# Substitutions in a minibinder against an AIG2-like gamma-glutamyl cyclotransferase

The target is an AIG2-like gamma-glutamyl cyclotransferase from Alphaproteobacteria.

Target sequence: MTNRKVQVFFYGSFISLSVLEEAGIKKRAFAPACIHGYEMLMQPVANLHENGDGVVYGILANLTHEELDTLYTTHLSSFTDYEYHPEAMLVTTRGGKIVPALVYVCDNMKPEQAKTEYIEKVLKAAKSYGFPGWYIDHIESHRPLDDPKKRN

Starting binder: SEEEEKLKARIRDLEERFEKALAAGDLKGMQALLREAVEAAGWGTDSMDLLTGPADVEFMFRFLAREVLN

Predicted structure:
């Protein structure tokens, strides 16, 4: 058997290397990237929705199947009851390279407010990676109504 | 620790050399220095082939250096 690595695009809290490390996933090089044709919503955790003009920012990284299983079964269950499943999508790097990657999505998420703690994890990484200001504002817009930093 | 301080010293040396390669527009040199830094830090290297432009190489180098030095 081989521990083949697969390319994965993360767009929620797993864009953070420290979140991955908490799940037992060793730090590694990654590439900032985006996908088109979707928008990201956090209701209550990150998920993708079709939107023809939408763009979602995240990172491309290589993980083994075992590492992905750890993330999307064991670790994910510690903060949400939702299950995610991989789909293949085309992802664009900042250098213009277009590559196929696995992208994990949930097909039955019921909308509810995200928790401040979750939003803050995504924001910290997104800001440090230099995602566009409108995208940072988009993430901020998901703060729950009882969050003192909520602008609307 | 002594190992941690040796790594920081190695990364500071690589950073100085990276600045020279960046100033010279030497993309191949920048890529080689990034690989040295990634390997020295014990990070996984598999996604490095996706860092093809100077801006991406600079991003990853500076991100890694920040993670190690601070």
């Amino acid at each position: 058997m081989t521990n083949r690595k697969v390319q994965v695009f993360f767009y929620g809290s797993f864009i953070s290397l420290s979140v991955l490390e908490e799940a037992g996933i060793k730090k590694r090089a990654f590439a900032p990237a985006c996908i088109h044709g979707y928008e990201m919503l956090m209701q209550p955790v990150a998920n993708l929705h079709e939107n023809g003009d939408g763009v979602v920012y995240g990172i491309l990284a290589n993980l083994t199947h075992e590492e992905l299983d750890t993330l999307y079964t064991t670790h994910l269950s510690s903060f949400t009851d939702y299950e995610y499943h991989p789909e293949a999508m085309l992802v664009t790097t900042r250098g213009g390279k277009i590559v196929p990657a696995l992208v994990y999505v949930c097909d039955n998420m019921k909308p509810e407010q995200a928790k401040t703690e979750y939003i803050e994890k995504v924001l910290k990484a997104a800001k440090s990676y230099g995602f566009p200001g409108w995208y940072i504002d988009h993430i901020e817009s998901h703060r729950p109504l009882d969050d003192p930093k909520k602008r609307n | 620790s002594e190992e941690e301080e040796k790594l920081k010293a190695r990364i500071r040396d690589l950073e100085e050399r990276f600045e020279k390669a960046l100033a010279a527009g030497d993309l191949k040199g920048m890529q080689a220095l990034l690989r040295e830094a990634v390997e020295a830090a014990g990070w996984g290297t598999d996604s490095m082939d996706l860092l093809t432009g100077p801006a991406d190489v600079e991003f990853m180098f500076r991100f890694l250096a920040r993670e190690v030095l601070n």

All structures and effects described here are computed, not measured, and real binding may differ.

## Leu50Ile/Ala55Glu

The binder's loop residue Leu50 rests against target Gln7, Ala31 and Leu60, while Ala55, in its third helix, has no lasting contact. Changing them to isoleucine and glutamate brings a predicted gain, and this mutant becomes the working design.

Ile50 trades Ala31 for target Phe30, and Glu55 grazes target Gly95. Nearby, binder Asp49 takes over from Ser47 in hydrogen bonding to target Asn62. The loop may simply settle better, but neither substitution can be credited alone.

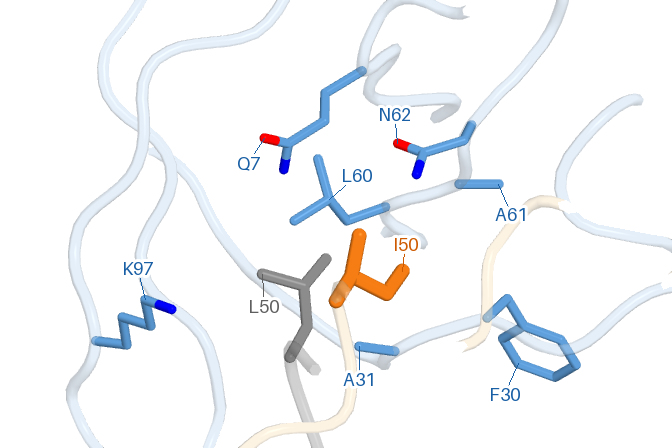
Leu50Ile beside target Gln7, Phe30, Ala31 and Leu60, with the old side chain in gray, the new one in orange and target residues in blue. Here and below, any dashes link polar atoms that lie close in one sampled model; only those that persist from model to model count as bonds in the text.

## Asp49Ser/Ile50Leu

This mutant shortens binder Asp49, the partner of target Asn62, and returns Ile50, which meets target Gln7, Phe30 and Leu60, to leucine. It comes out behind in the prediction and is dropped.

Ser49 only brushes Asn62, and Leu50 exchanges Phe30 for target Ala61. Giving up the hydrogen bond and the aromatic contact together may explain the loss.

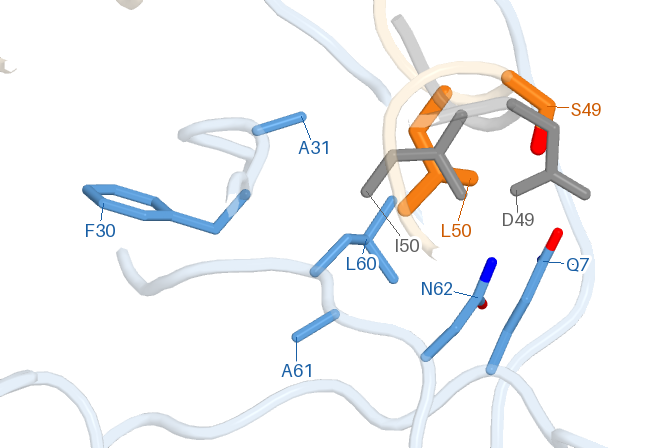
Asp49Ser/Ile50Leu near target Gln7, Phe30, Leu60 and Asn62.

## Gly44Asp

Binder Gly44, a loop residue, makes a backbone hydrogen bond with target Lys27. Aspartate here is predicted to strengthen binding and joins the working design.

Asp44 keeps that bond and forms salt bridges with target Lys5 and Arg28, which binder Asp46 relinquishes. Position 44 probably presents a carboxylate to this positive patch more effectively, enough to outweigh the like charge of nearby target Glu67.

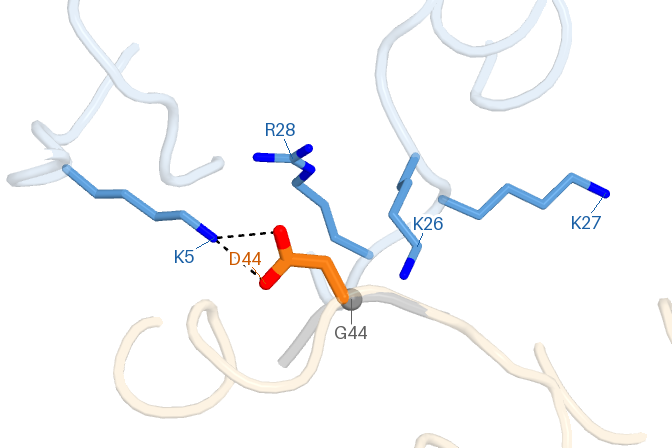
Gly44Asp with target Lys5, Lys26, Lys27 and Arg28.

## Gly53Met/Met60Phe

Gly53, in the binder's loop, has no stable partner, and Met60, in its third helix, lies on target Ala29 and Phe30. With methionine at 53 and phenylalanine at 60, the mutant ranks higher, and both are carried forward.

Met53 reaches target Gly95 and Lys97. Phe60 retains the old contacts and adds target Arg28, while the backbone of binder Ile50 gains a hydrogen bond to Lys97. A broad, rigid ring plausibly covers this stretch better than methionine, though the pair leaves each contribution uncertain.

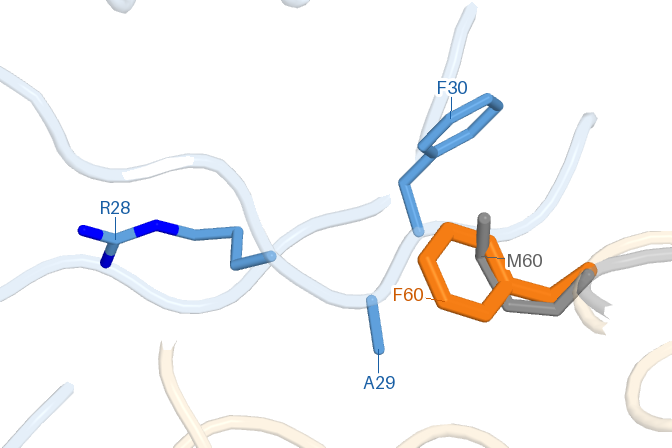
Met60Phe against target Arg28, Ala29 and Phe30.

## Ser47Ala/Met48Leu

Binder Ser47 now sits against target Arg28 and hydrogen bonds to the backbone of Ala29, which binder Met48 just skims. Substituting alanine and leucine leaves the prediction about level, so the working design stands.

Ala47 keeps the Arg28 contact without the hydrogen bond, and Leu48 remains peripheral. The serine hydroxyl appears dispensable.

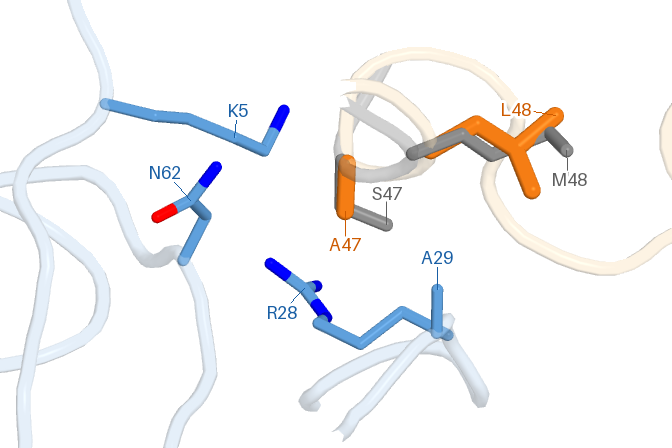
Ser47Ala/Met48Leu near target Arg28 and Ala29.

## Asp49Gln/Phe63His

Glutamine replaces binder Asp49, bonded to target Asn62, and histidine replaces Phe63, which extends from the third helix to target Leu17, Phe30 and Tyr129. The ranking hardly moves, and neither is kept.

Gln49 lightly touches Asn62 and target Lys97, while His63 holds only Phe30. The contacts do not explain why these losses cost so little, but the Asn62 bond seems optional here.

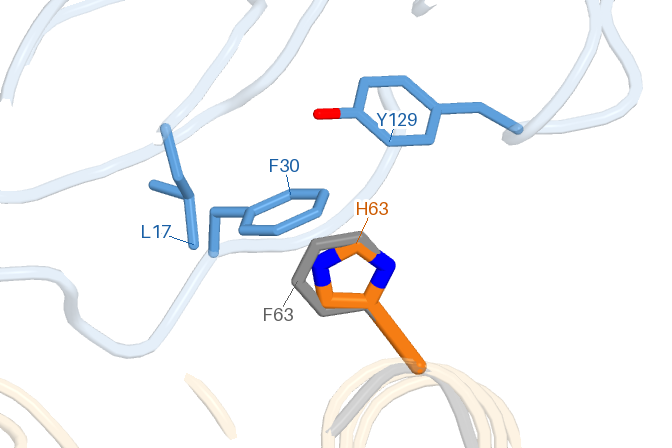
Phe63His with target Leu17, Phe30 and Tyr129.

## Phe59Tyr

Phe59, also in the binder's third helix, nestles among target Phe30, Pro32 and Tyr129. Tyrosine yields no clear predicted change, and phenylalanine stays.

Tyr59 has the same partners. The shared ring probably does the work, with the hydroxyl accommodated but adding little.

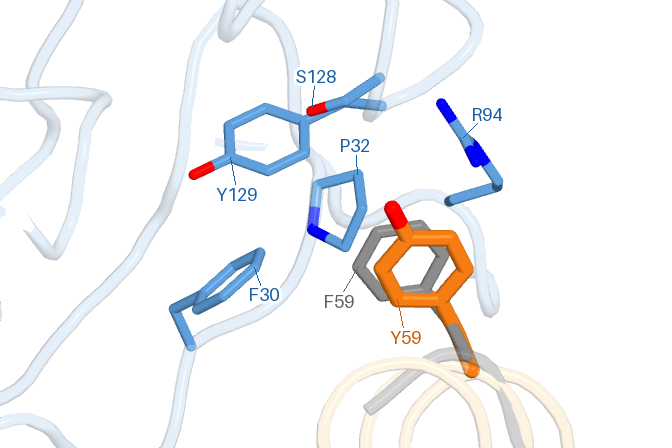
Phe59Tyr among target Phe30, Pro32 and Tyr129.

## Ile50Leu

Binder Ile50 now contacts target Gln7, Phe30 and Ala61, and its backbone bonds to Lys97. Leucine, this time alone, ranks about equally and is not adopted.

Leu50 preserves Phe30 and the backbone bond while shifting toward target Leu60 and Asn62. The earlier loss with Asp49Ser/Ile50Leu may therefore reflect the serine, the combination or the different surrounding sequence.

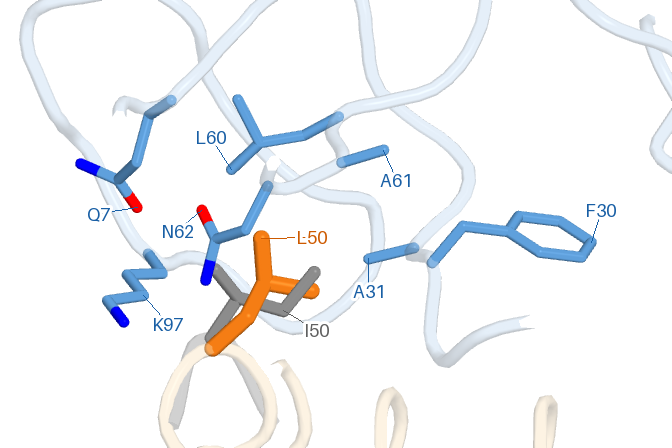
Ile50Leu beside target Phe30, Leu60, Asn62 and Lys97.

## Ile50Met/Thr52Asn

Here methionine replaces binder Ile50, next to target Gln7, Phe30 and Ala61, and asparagine replaces loop residue Thr52, which hydrogen bonds to target Lys97. The prediction is essentially a tie, leaving the working design unchanged.

Met50 spreads across target Ala29, Phe30, Leu60 and Ala61, and Asn52 leans on Lys97 without the bond. Position 50 seems to accept hydrophobic side chains of similar size but different shape.

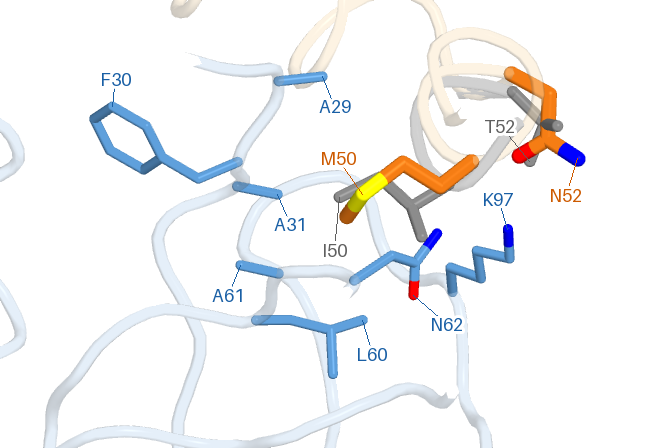
Ile50Met/Thr52Asn near target Phe30, Leu60, Ala61 and Lys97.

## Phe63Pro

Binder Phe63, between target Leu17, Phe30 and Tyr129, becomes proline. The predicted loss is large, and the mutant is discarded.

Pro63 retains only Phe30, and binder Ile50 loses its hold on target Ala61 and Lys97. Histidine gave up the same contacts at position 63 with little effect, so the likelier cause is structural: proline lacks the amide hydrogen a helix needs and may distort this one.

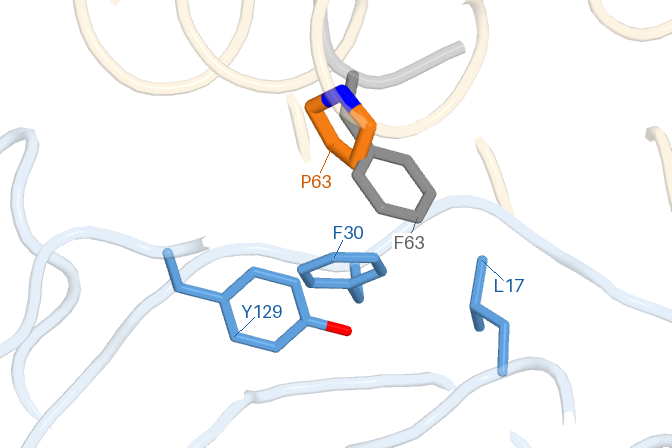
Phe63Pro with target Leu17, Phe30 and Tyr129.

## Thr52Glu/Glu55Thr

Binder Thr52 hydrogen bonds to target Lys97, and Glu55 now lies along target Arg94 and Gly95. Swapping the two residue types puts the mutant neither ahead nor behind in the prediction, and it is set aside.

Glu52 forms a salt bridge with Lys97, but Thr55 misses Arg94 and binder Ile50 loses its backbone bond to Lys97. These changes may cancel, or each may matter little.

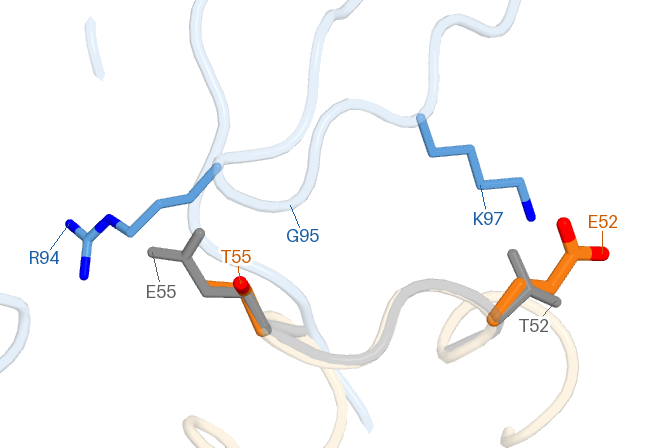
Thr52Glu/Glu55Thr beside target Arg94, Gly95 and Lys97.

## Ser47Gly

Glycine removes the side chain with which binder Ser47 meets target Arg28 and the Ala29 backbone. Predicted binding stays much the same, as does the working design.

Gly47 makes only glancing contact with target Lys5, Ala29 and Asn62. Like the alanine result, this suggests that the serine's interactions contribute little.

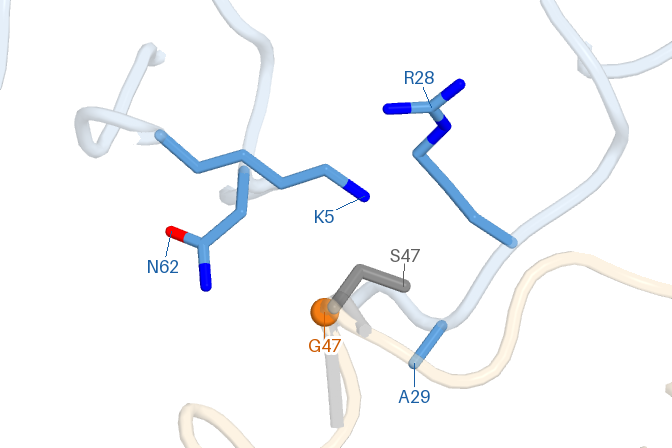
Ser47Gly near target Lys5, Arg28, Ala29 and Asn62.

## Glu55Ala

Binder Glu55, alongside target Arg94 and Gly95, reverts to alanine. The mutant ranks level with the working design, which keeps glutamate.

Ala55 merely brushes Gly95. Although glutamate arrived in a higher-ranking mutant, it appears unnecessary in the present sequence.

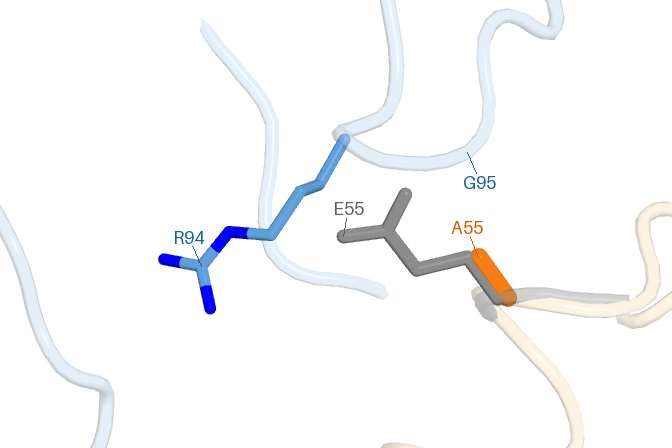
Glu55Ala next to target Arg94 and Gly95.

## Ser47Trp/Phe60Arg

Tryptophan replaces binder Ser47, by target Arg28 and Ala29, and arginine replaces Phe60, which covers those residues and Phe30. This pair is predicted to weaken binding sharply and is rejected.

Trp47 occupies target Gln7, Ala31, Leu60, Ala61 and Asn62, while binder Ile50 loses Gln7 and Asp49 its Asn62 bond. Arg60 keeps only Ala29. The bulky indole may crowd the loop, and arginine replaces an aromatic face with positive charge near an already basic stretch. Either or both could be responsible.

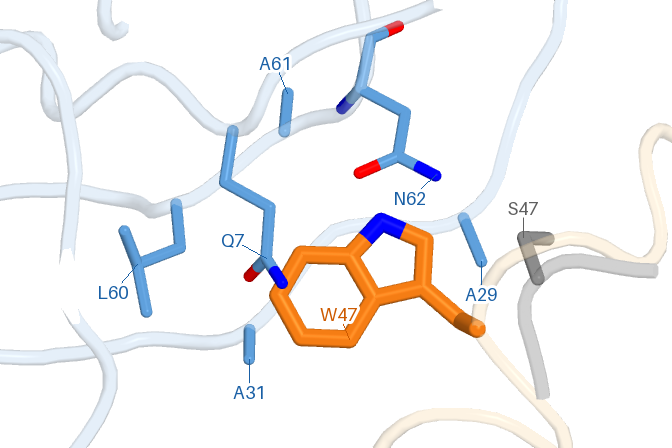
Ser47Trp near target Gln7, Ala31, Leu60, Ala61 and Asn62, with the old binder overlaid on the new pose.

## Met53Ala

Binder Met53, resting on target Gly95 and Lys97, is trimmed to alanine. No clear predicted gain or loss follows, and methionine is retained.

Ala53 reaches both residues, although binder Ile50 loses its backbone bond to Lys97. A long side chain seems unnecessary, which points toward Phe60 in the earlier gain without excluding a benefit from replacing Gly53.

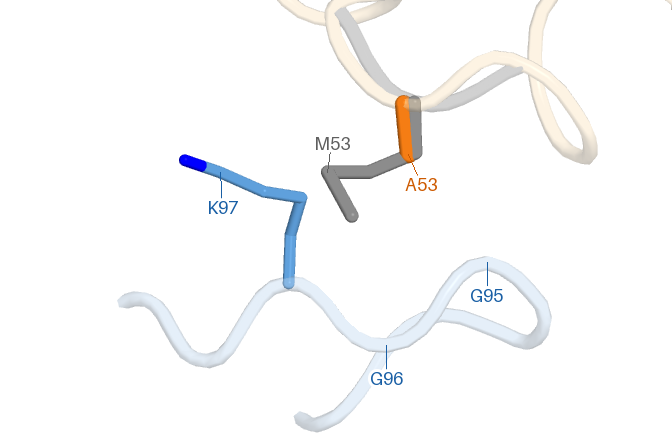
Met53Ala beside target Gly95, Gly96 and Lys97.

## Leu51Phe/Glu55Ala

The binder's loop residue Leu51, touching target Ala29, becomes phenylalanine, and Glu55, by target Arg94 and Gly95, becomes alanine. The mutant ranks lower and is not carried forward.

Phe51 finds no additional partner, and Ala55 again only grazes Gly95. Binder Ile50 slips from target Gln7 and Ala61 toward Ala29, and Ser47 leaves target Arg28. Since Glu55Ala alone was neutral, the larger ring is the likely cause, perhaps by displacing the loop.

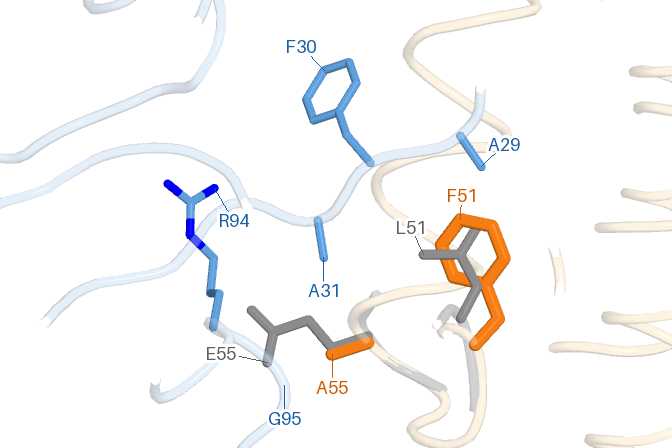
Leu51Phe/Glu55Ala near target Ala29, Phe30, Arg94 and Gly95.

## The final design

The best design carries Gly44Asp/Leu50Ile/Gly53Met/Ala55Glu/Met60Phe. It ranks far above the start, and its interface is predicted with confidence.

Final binder: SEEEEKLKARIRDLEERFEKALAAGDLKGMQALLREAVEAAGWDTDSMDILTMPEDVEFFFRFLAREVLN

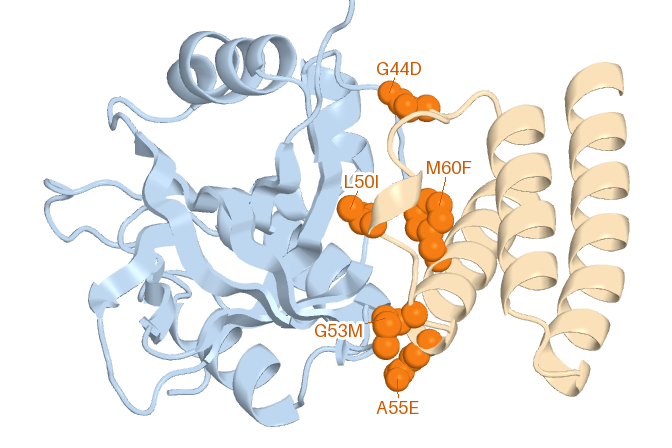
The final complex, with the target in pale blue, the binder in pale orange and side chains that differ from the start as orange spheres.

## What this target wants from a binder

The predictions favor an acidic side chain at binder position 44, facing target Lys5 and Arg28, the only gain traced to a single substitution. They also favor a hydrophobic cluster around target Phe30: isoleucine, leucine or methionine at binder position 50, phenylalanine or tyrosine at 59, and probably phenylalanine at 60. At 63, phenylalanine makes the fullest contact, though histidine appears tolerated.

Binder positions 52, 53 and 55, facing target Arg94, Gly95 and Lys97, seem permissive. Binder Trp43, Asp56 and Glu67 also contact the target, but were never varied.

The predictions favor keeping binder position 47 small and 51 a leucine. They argue against proline in the helix at 63, a bulky ring at 51, and the pairings of Trp47 with Arg60 and Ser49 with Leu50.